How can a binder cover an oily patch of protein while also satisfying the charges around it? That is the problem posed by this site on a histidine kinase from Streptosporangiales, whose sequence here may represent a single domain. Its helices and strands present leucine, phenylalanine and valine side chains alongside arginines, glutamates and glutamines.

Target sequence: MSHPLGTSPAPRRTPLDAEERVRAEAGFVPLVAQQLAENGRFRVSADTPELVEVFQGVARKVGELLGRPVVSYSNGRYMVITFAQGSALG

Starting binder, a nanobody: EVQLVESGGGLVQPGGSLTLSCAASGFTSSINVTAWYRQAPGKKRELVAFIPFLGMIDYMDSVKGRFTISRDNAKNSVYLQMNSLRAEDTAVYYCAASLEGKTKGSWGQGTLVTVSS

Predicted starting complex, target first:
């Protein structure tokens, strides 16, 4: 399990409240959309159910934004977001 | 609009250290996630580290334990401290910001880091 080593107060690892979750999802949409556009996939550490749910929401919003099917899965340590098959229209 | 300017790149020997800075100006209160990317010659750009406004810092596996991302809100700046540098870290490093309420992010111009004997 990876832990970032910050130089200021460490980012909290406690559960996000509903407002924080909405903001986290919205904040990640442009980053993930860019990563999919450039690399076809995005990978991030997501080692709690809460983080998995956040990135599942991000994947749905990115799919809507890009007009292409986007899927996600967790392998127990990482969340991967990628285009589904059938990107020939792009 | 948000403008991002990277600085701190340069030539360093393997095992050395550099600190990259990303200074933000403009409507900086809209920044939700700041990230560092890098692109080595002939390779796709890859996400190195990110620091969301609300926490959840993360790093790519190959830099964990060697790189540290941090933020100074008073200076509207994000830093990437790079230690124990290796030749494979050679790349142009970019700062990017995702903005609340926007579908596209802002990008800096890039700063070159070369790790060579």
């Amino acid at each position: 399990m990876s832990h970032p080593l910050g130089t200021s107060p460490a980012p909290r690892r406690t559960p996000l409240d509903a407002e924080e979750r909405v903001r986290a999802e919205a904040g990640f949409v442009p980053l993930v959309a860019q990563q999919l556009a450039e690399n076809g996939r995005f990978r991030v550490s997501a080692d709690t159910p809460e983080l998995v749910e956040v990135f599942q929401g991000v994947a749905r919003k990115v799919g809507e934004l890009l007009g292409r099917p986007v899927v996600s899965y967790s392998n127990g340590r990482y969340m991967v977001i990628t285009f589904a098959q059938g990107s020939a229209l792009g | 609009e948000v403008q991002l300017v990277e600085s701190g790149g340069g030539l360093v020997q393997p095992g050395g250290s550099l600190t990259l800075s990303c200074a933000a100006s403009g409507f900086t209160s809209s920044i939700n996630v700041t990230a560092w990317y890098r692109q080595a010659p002939g390779k796709k750009r890859e996400l190195v580290a990110f620091i969301p406004f609300l926490g959840m810092i993360d790093y790519m596996d190959s830099v964990k334990g060697r790189f540290t991302i941090s933020r100074d809100n008073a200076k509207n700046s994000v830093y990437l401290q790079m230690n124990s540098l290796r030749a494979e870290d050679t790349a142009v490093y970019y700062c990017a910001a995702s903005l609340e309420g926007k579908t596209k992010g802002s990008w800096g111009q890039g700063t070159l880091v070369t790790v060579s004997s």

Nothing here is measured in the laboratory; both the structures and the binding effects are computational predictions. Residues are numbered sequentially along each chain, not by an antibody scheme. Each candidate makes one swap in the reference, the best design so far, and is compared with it.

## Alanine 35 to tyrosine

The predicted outcome of this CDR1 swap is a loss of binding. Alanine only grazes the target's Leu31, and with tyrosine the binder cannot be placed reliably. There may be too little room for a ring.

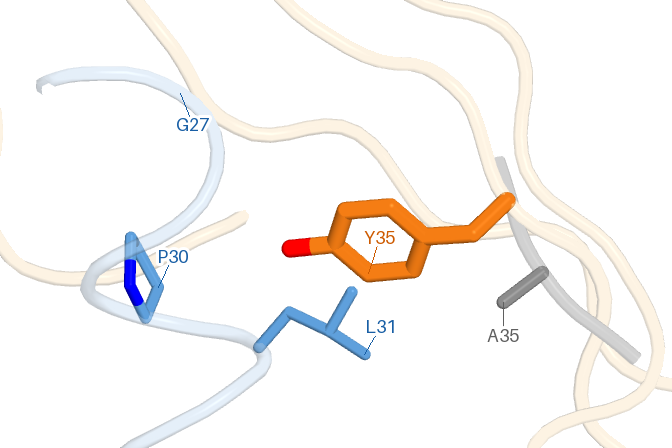
Alanine 35 to tyrosine, with the old side chain in gray, the new one in orange and target residues Gly27, Pro30 and Leu31 in blue. These views use one predicted model apiece and draw its polar contacts as dashes; a bond that most other predictions lack is treated as absent in the text.

## Valine 33 to leucine

The modelled interaction suffers with this CDR1 swap. Valine rests against the target's Gly27 and Phe28, whereas the leucine candidate has no dependable pose. Glycine lets a partner come very close to the helix, so even one extra carbon may spoil the fit.

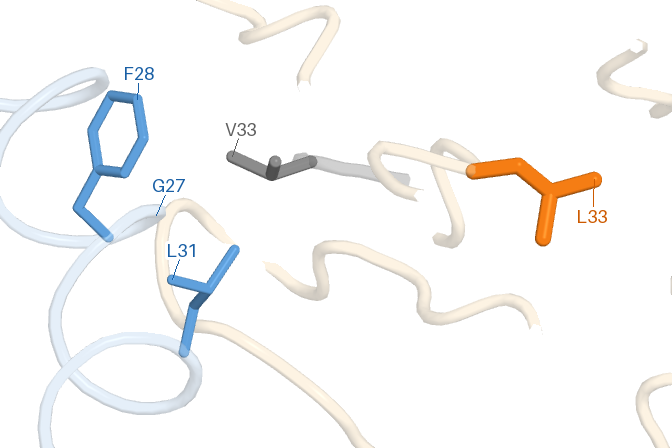
Valine 33 to leucine, laid onto the reference pose beside target Gly27, Phe28 and Leu31.

## Serine 98 to isoleucine

In the prediction, this CDR3 swap seems to hurt binding. Serine hydrogen-bonds to the backbone of the target's Gly27 and lies against its Pro30. Isoleucine is bulkier and has no hydroxyl, which may explain why its complex is uncertain.

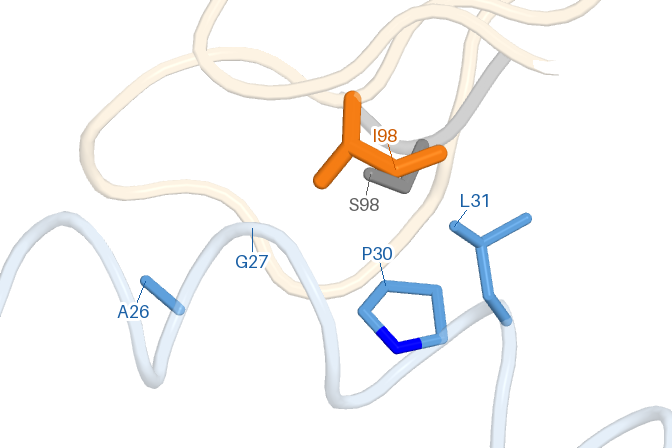
Serine 98 to isoleucine, with target Ala26, Gly27, Pro30 and Leu31.

## Lysine 102 to serine

The computed result of this CDR3 swap is weaker binding. Lysine only brushes the target's Pro30, yet the serine candidate finds no convincing placement. So faint a contact does not explain the loss.

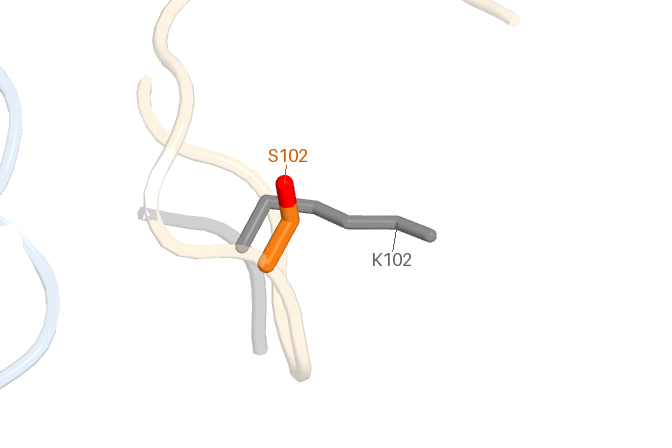
Lysine 102 to serine, with no target residue near enough to draw.

## Serine 98 to asparagine

The predicted interaction suffers with asparagine here, and no trustworthy pose emerges. Asparagine can donate hydrogen bonds too, so polarity alone appears insufficient. Reaching the backbone of the target's Gly27 probably also requires serine's small size.

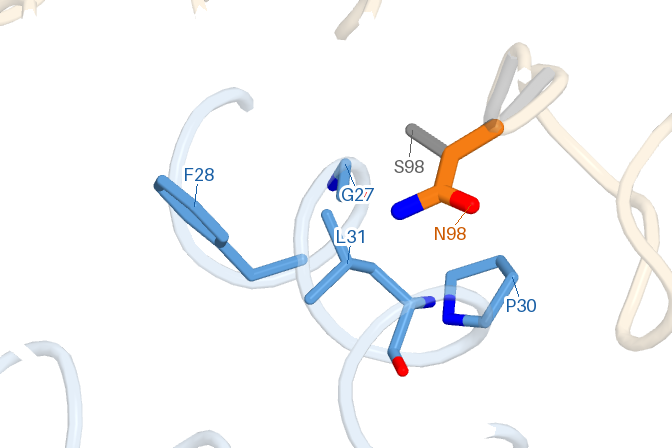
Serine 98 to asparagine, laid onto the reference pose beside target Gly27, Phe28, Pro30 and Leu31.

## Glycine 105 to leucine

This CDR3 swap seems to help predicted binding greatly. Glycine hardly reaches the target's Pro30, while leucine nestles against target Pro30, Leu31 and Gln34. Covering this largely nonpolar stretch of helix is the likely benefit. The pose also shifts, and the binder's Leu47 trades the target's Phe42 for its Leu31. This candidate replaces the starting design as the reference.

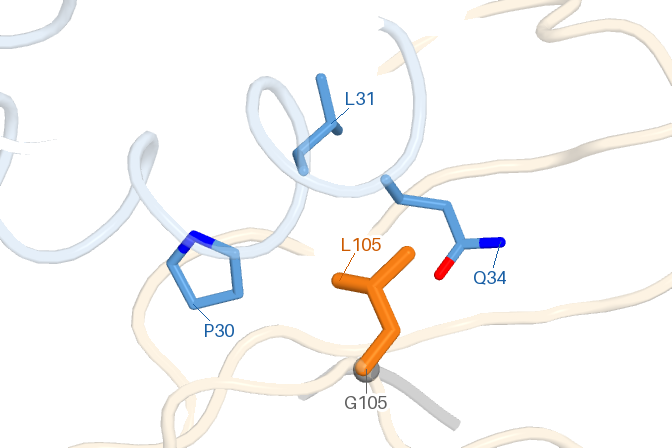
Glycine 105 to leucine, with target Pro30, Leu31 and Gln34.

## Methionine 56 to asparagine

The expected outcome of this CDR2 swap is no real change in binding. Methionine touches the target's Phe28, Leu51 and Phe55, whereas asparagine holds no lasting contact and the pose moves. The contacts do not explain why this costs so little. The reference keeps methionine.

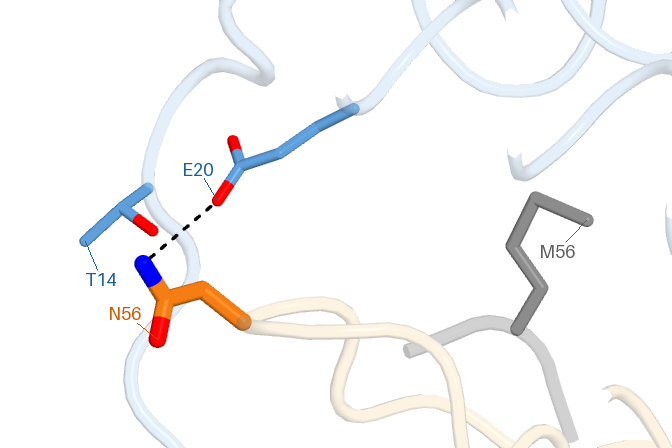
Methionine 56 to asparagine, with the old binder laid onto the new pose near target Thr14 and Glu20.

## Phenylalanine 53 to serine

The modelled interaction is essentially unaffected by this CDR2 swap. The ring leans on the target's Arg23, which serine scarcely reaches, and the binder's Leu47 regains target Phe42. The ring's contact may be worth little, or its loss may be offset. Phenylalanine stays.

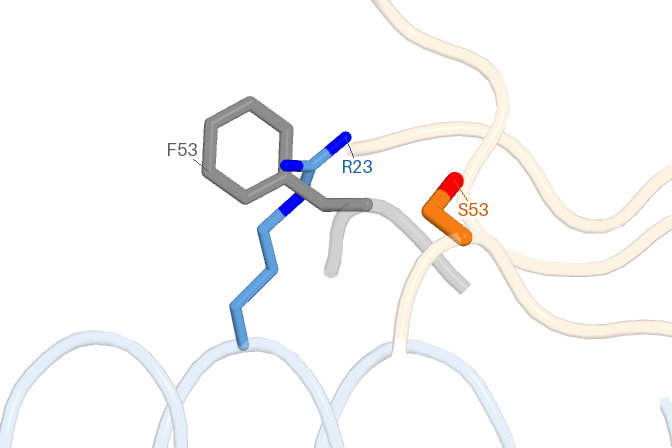
Phenylalanine 53 to serine, with target Arg23.

## Alanine 35 to leucine

Leucine here seems to hurt computed binding. It meets the target's Leu31 more fully than alanine does, but the pose shifts. The binder's Ile31 loses a backbone hydrogen bond to target Arg23, although its Leu47 picks up target Phe42. Together with the tyrosine result, this suggests that bulk at position 35 disturbs the surrounding fit.

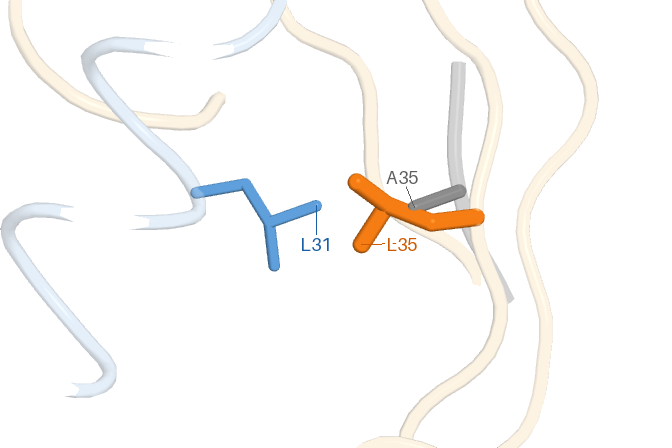
Alanine 35 to leucine, with target Leu31.

## Serine 29 to glutamate

This CDR1 swap brings no real change in predicted binding and is not kept. Both side chains merely skim the target's Arg23. An opposite charge nearby apparently earns little without a settled salt bridge.

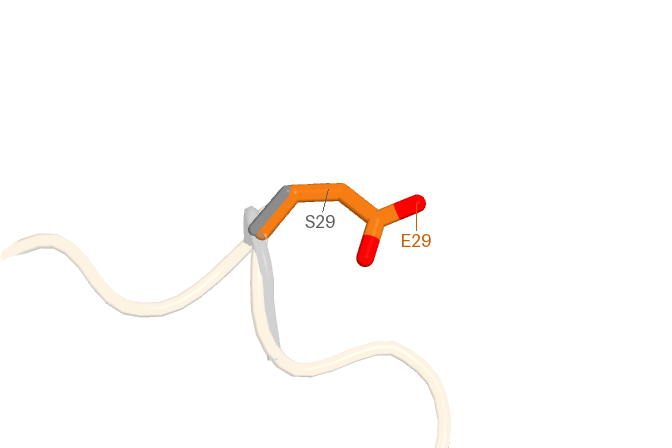
Serine 29 to glutamate, with the old binder laid onto the new pose and no target residue close enough to show.

## Serine 98 to arginine

The computed interaction suffers badly with arginine. Serine's snug fit against the target's Gly27 and Pro30 gives way to a complex that cannot be modelled with confidence. As with isoleucine and asparagine, crowding against the helix is a plausible cause.

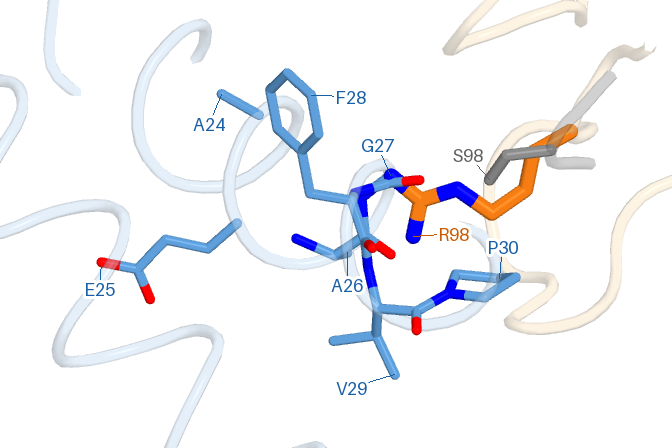
Serine 98 to arginine, laid onto the reference pose along target residues Ala24 to Pro30.

## Valine 33 to arginine

This swap seems to hurt predicted binding severely. Valine fits against the target's Gly27 and Phe28, but arginine leaves the binder without a reliable placement. Like leucine, it is probably too long, and it also brings a charge into a nonpolar contact.

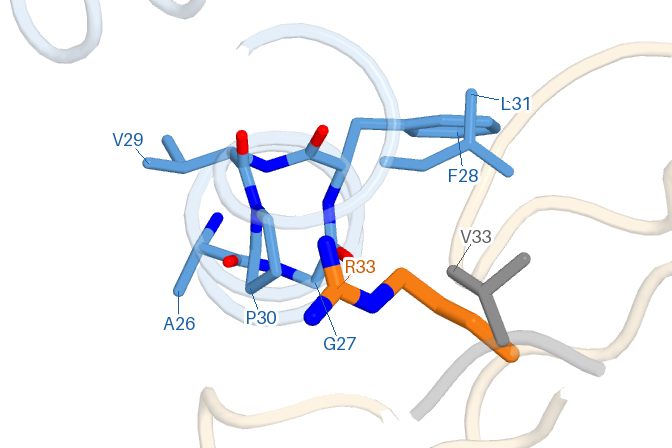
Valine 33 to arginine, laid onto the reference pose along target residues Ala26 to Leu31.

## Lysine 104 to asparagine

The modelled outcome of this CDR3 swap is about the same binding as before. Either residue makes only glancing contact with the target's Pro30, suggesting a peripheral position. The reference retains lysine.

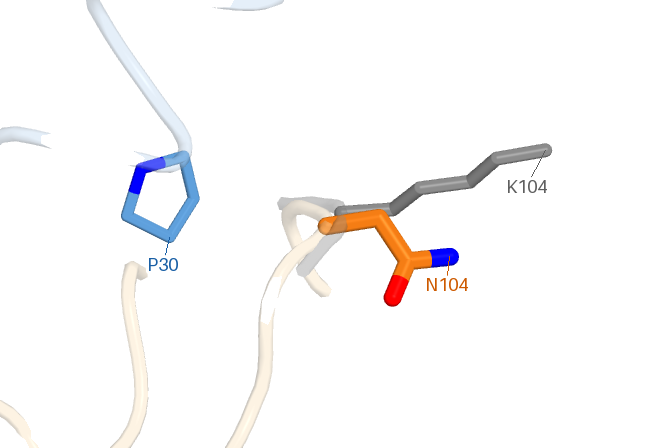
Lysine 104 to asparagine, with target Pro30.

## Aspartate 58 to tyrosine

The interaction is predicted to suffer from this CDR2 swap. Aspartate sits against the target's Val44 and Ser45, hydrogen-bonding to both the backbone and side chain of that serine. Tyrosine exchanges those bonds for contact with target Phe28, Leu51 and Phe55, while still touching Val44.

Elsewhere, the binder's Val33, Tyr37 and Arg45 gain contacts while its Ile31, Asn32 and Leu47 lose some. The added nonpolar contact apparently cannot repay the lost hydrogen bonds and the rearrangement.

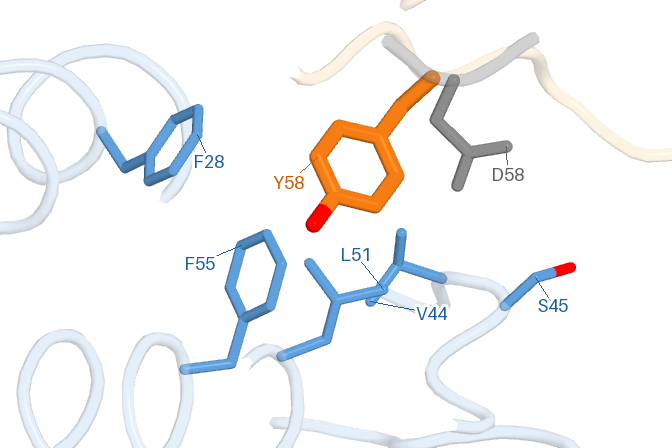
Aspartate 58 to tyrosine, with target Phe28, Val44, Ser45, Leu51 and Phe55.

## Asparagine 32 to leucine

In the model, this CDR1 swap seems to help binding a great deal. Asparagine hydrogen-bonds to the target's Arg23 and touches its Gly27; leucine drops that bond and covers both Ala26 and Gly27 on the target.

The binder's Ile31 also loses its backbone bond to that arginine, but the binder's Glu100 now forms a salt bridge with it. Binder residues Leu47 and Ser98 gain packing against target Phe42 and Gly27, respectively. Better nonpolar coverage and the new charge pair plausibly outweigh the lost bonds. This candidate, which also carries Leu105, becomes the reference.

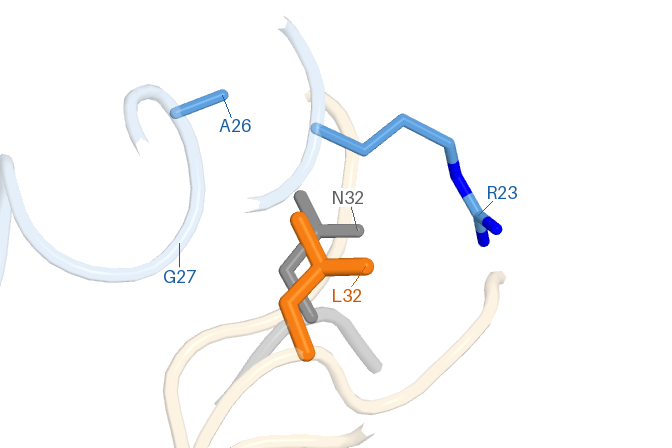
Asparagine 32 to leucine, with target Arg23, Ala26 and Gly27.

## Proline 52 to aspartate

The predicted outcome of this CDR2 swap is a gain in binding. Both residues lie against the target's Phe28, and aspartate adds no salt bridge to the target. Nearby, the binder's Phe53 gains contact with target Ala24, and its Met56 with target Phe55. Removing proline's rigid ring may let the loop settle more closely. The swap is kept.

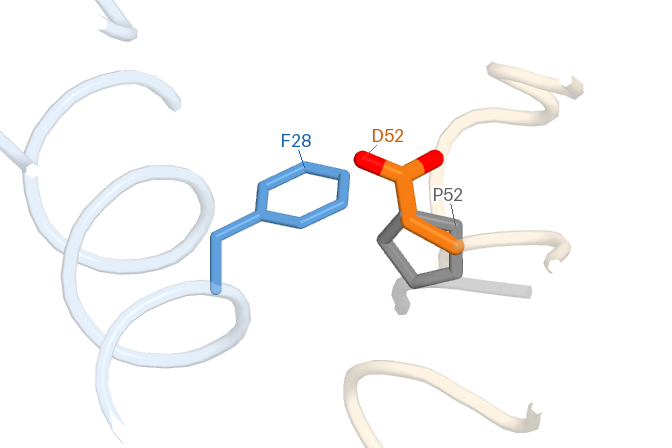
Proline 52 to aspartate, with target Phe28.

## The design and its interface

The best design overall combines glycine 105 to leucine, asparagine 32 to leucine and proline 52 to aspartate. It is predicted to bind far better than the start, and its interface is modelled with confidence.

Final sequence: EVQLVESGGGLVQPGGSLTLSCAASGFTSSILVTAWYRQAPGKKRELVAFIDFLGMIDYMDSVKGRFTISRDNAKNSVYLQMNSLRAEDTAVYYCAASLEGKTKLSWGQGTLVTVSS

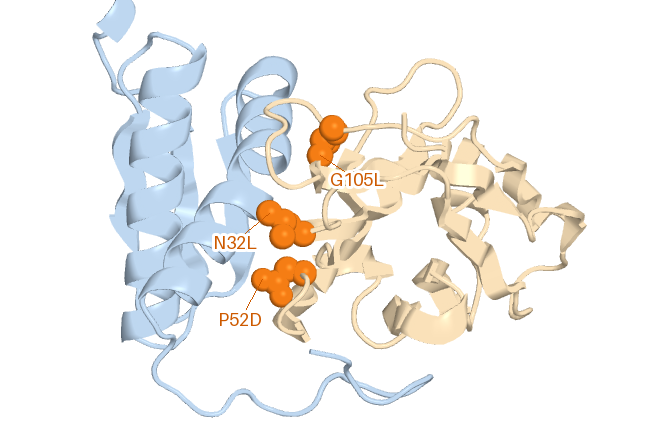
The whole final complex, with the target in pale blue, the binder in pale orange and side chains that differ from the start as orange spheres.

The predictions favor a binder that covers the target helix from Ala26 to Gln34 with side chains matched to the available space. Leucine suits binder positions 32 and 105, while the apparently tighter spots favor compact Val33, Ala35 and Ser98, the last with a hydroxyl that reaches the target backbone. In CDR2, aspartate is preferred to proline at 52, and to tyrosine at 58, where it hydrogen-bonds to target Ser45.

Other modelled contacts are untested by swaps. The binder's Leu47 and Phe50 cover target Leu31 and Phe42, and its Arg45, Asp61 and Glu100 pair with target Glu38, Arg43 and Arg23, respectively. Binder positions 29, 53, 56 and 104 tolerate the replacements tried.

The predictions argue against adding bulk at binder positions 33, 35 and 98, above all arginine at 33 or 98. They also disfavor replacing the binder's Lys102 with serine, or trading the hydrogen bonds of its Asp58 for a larger nonpolar contact.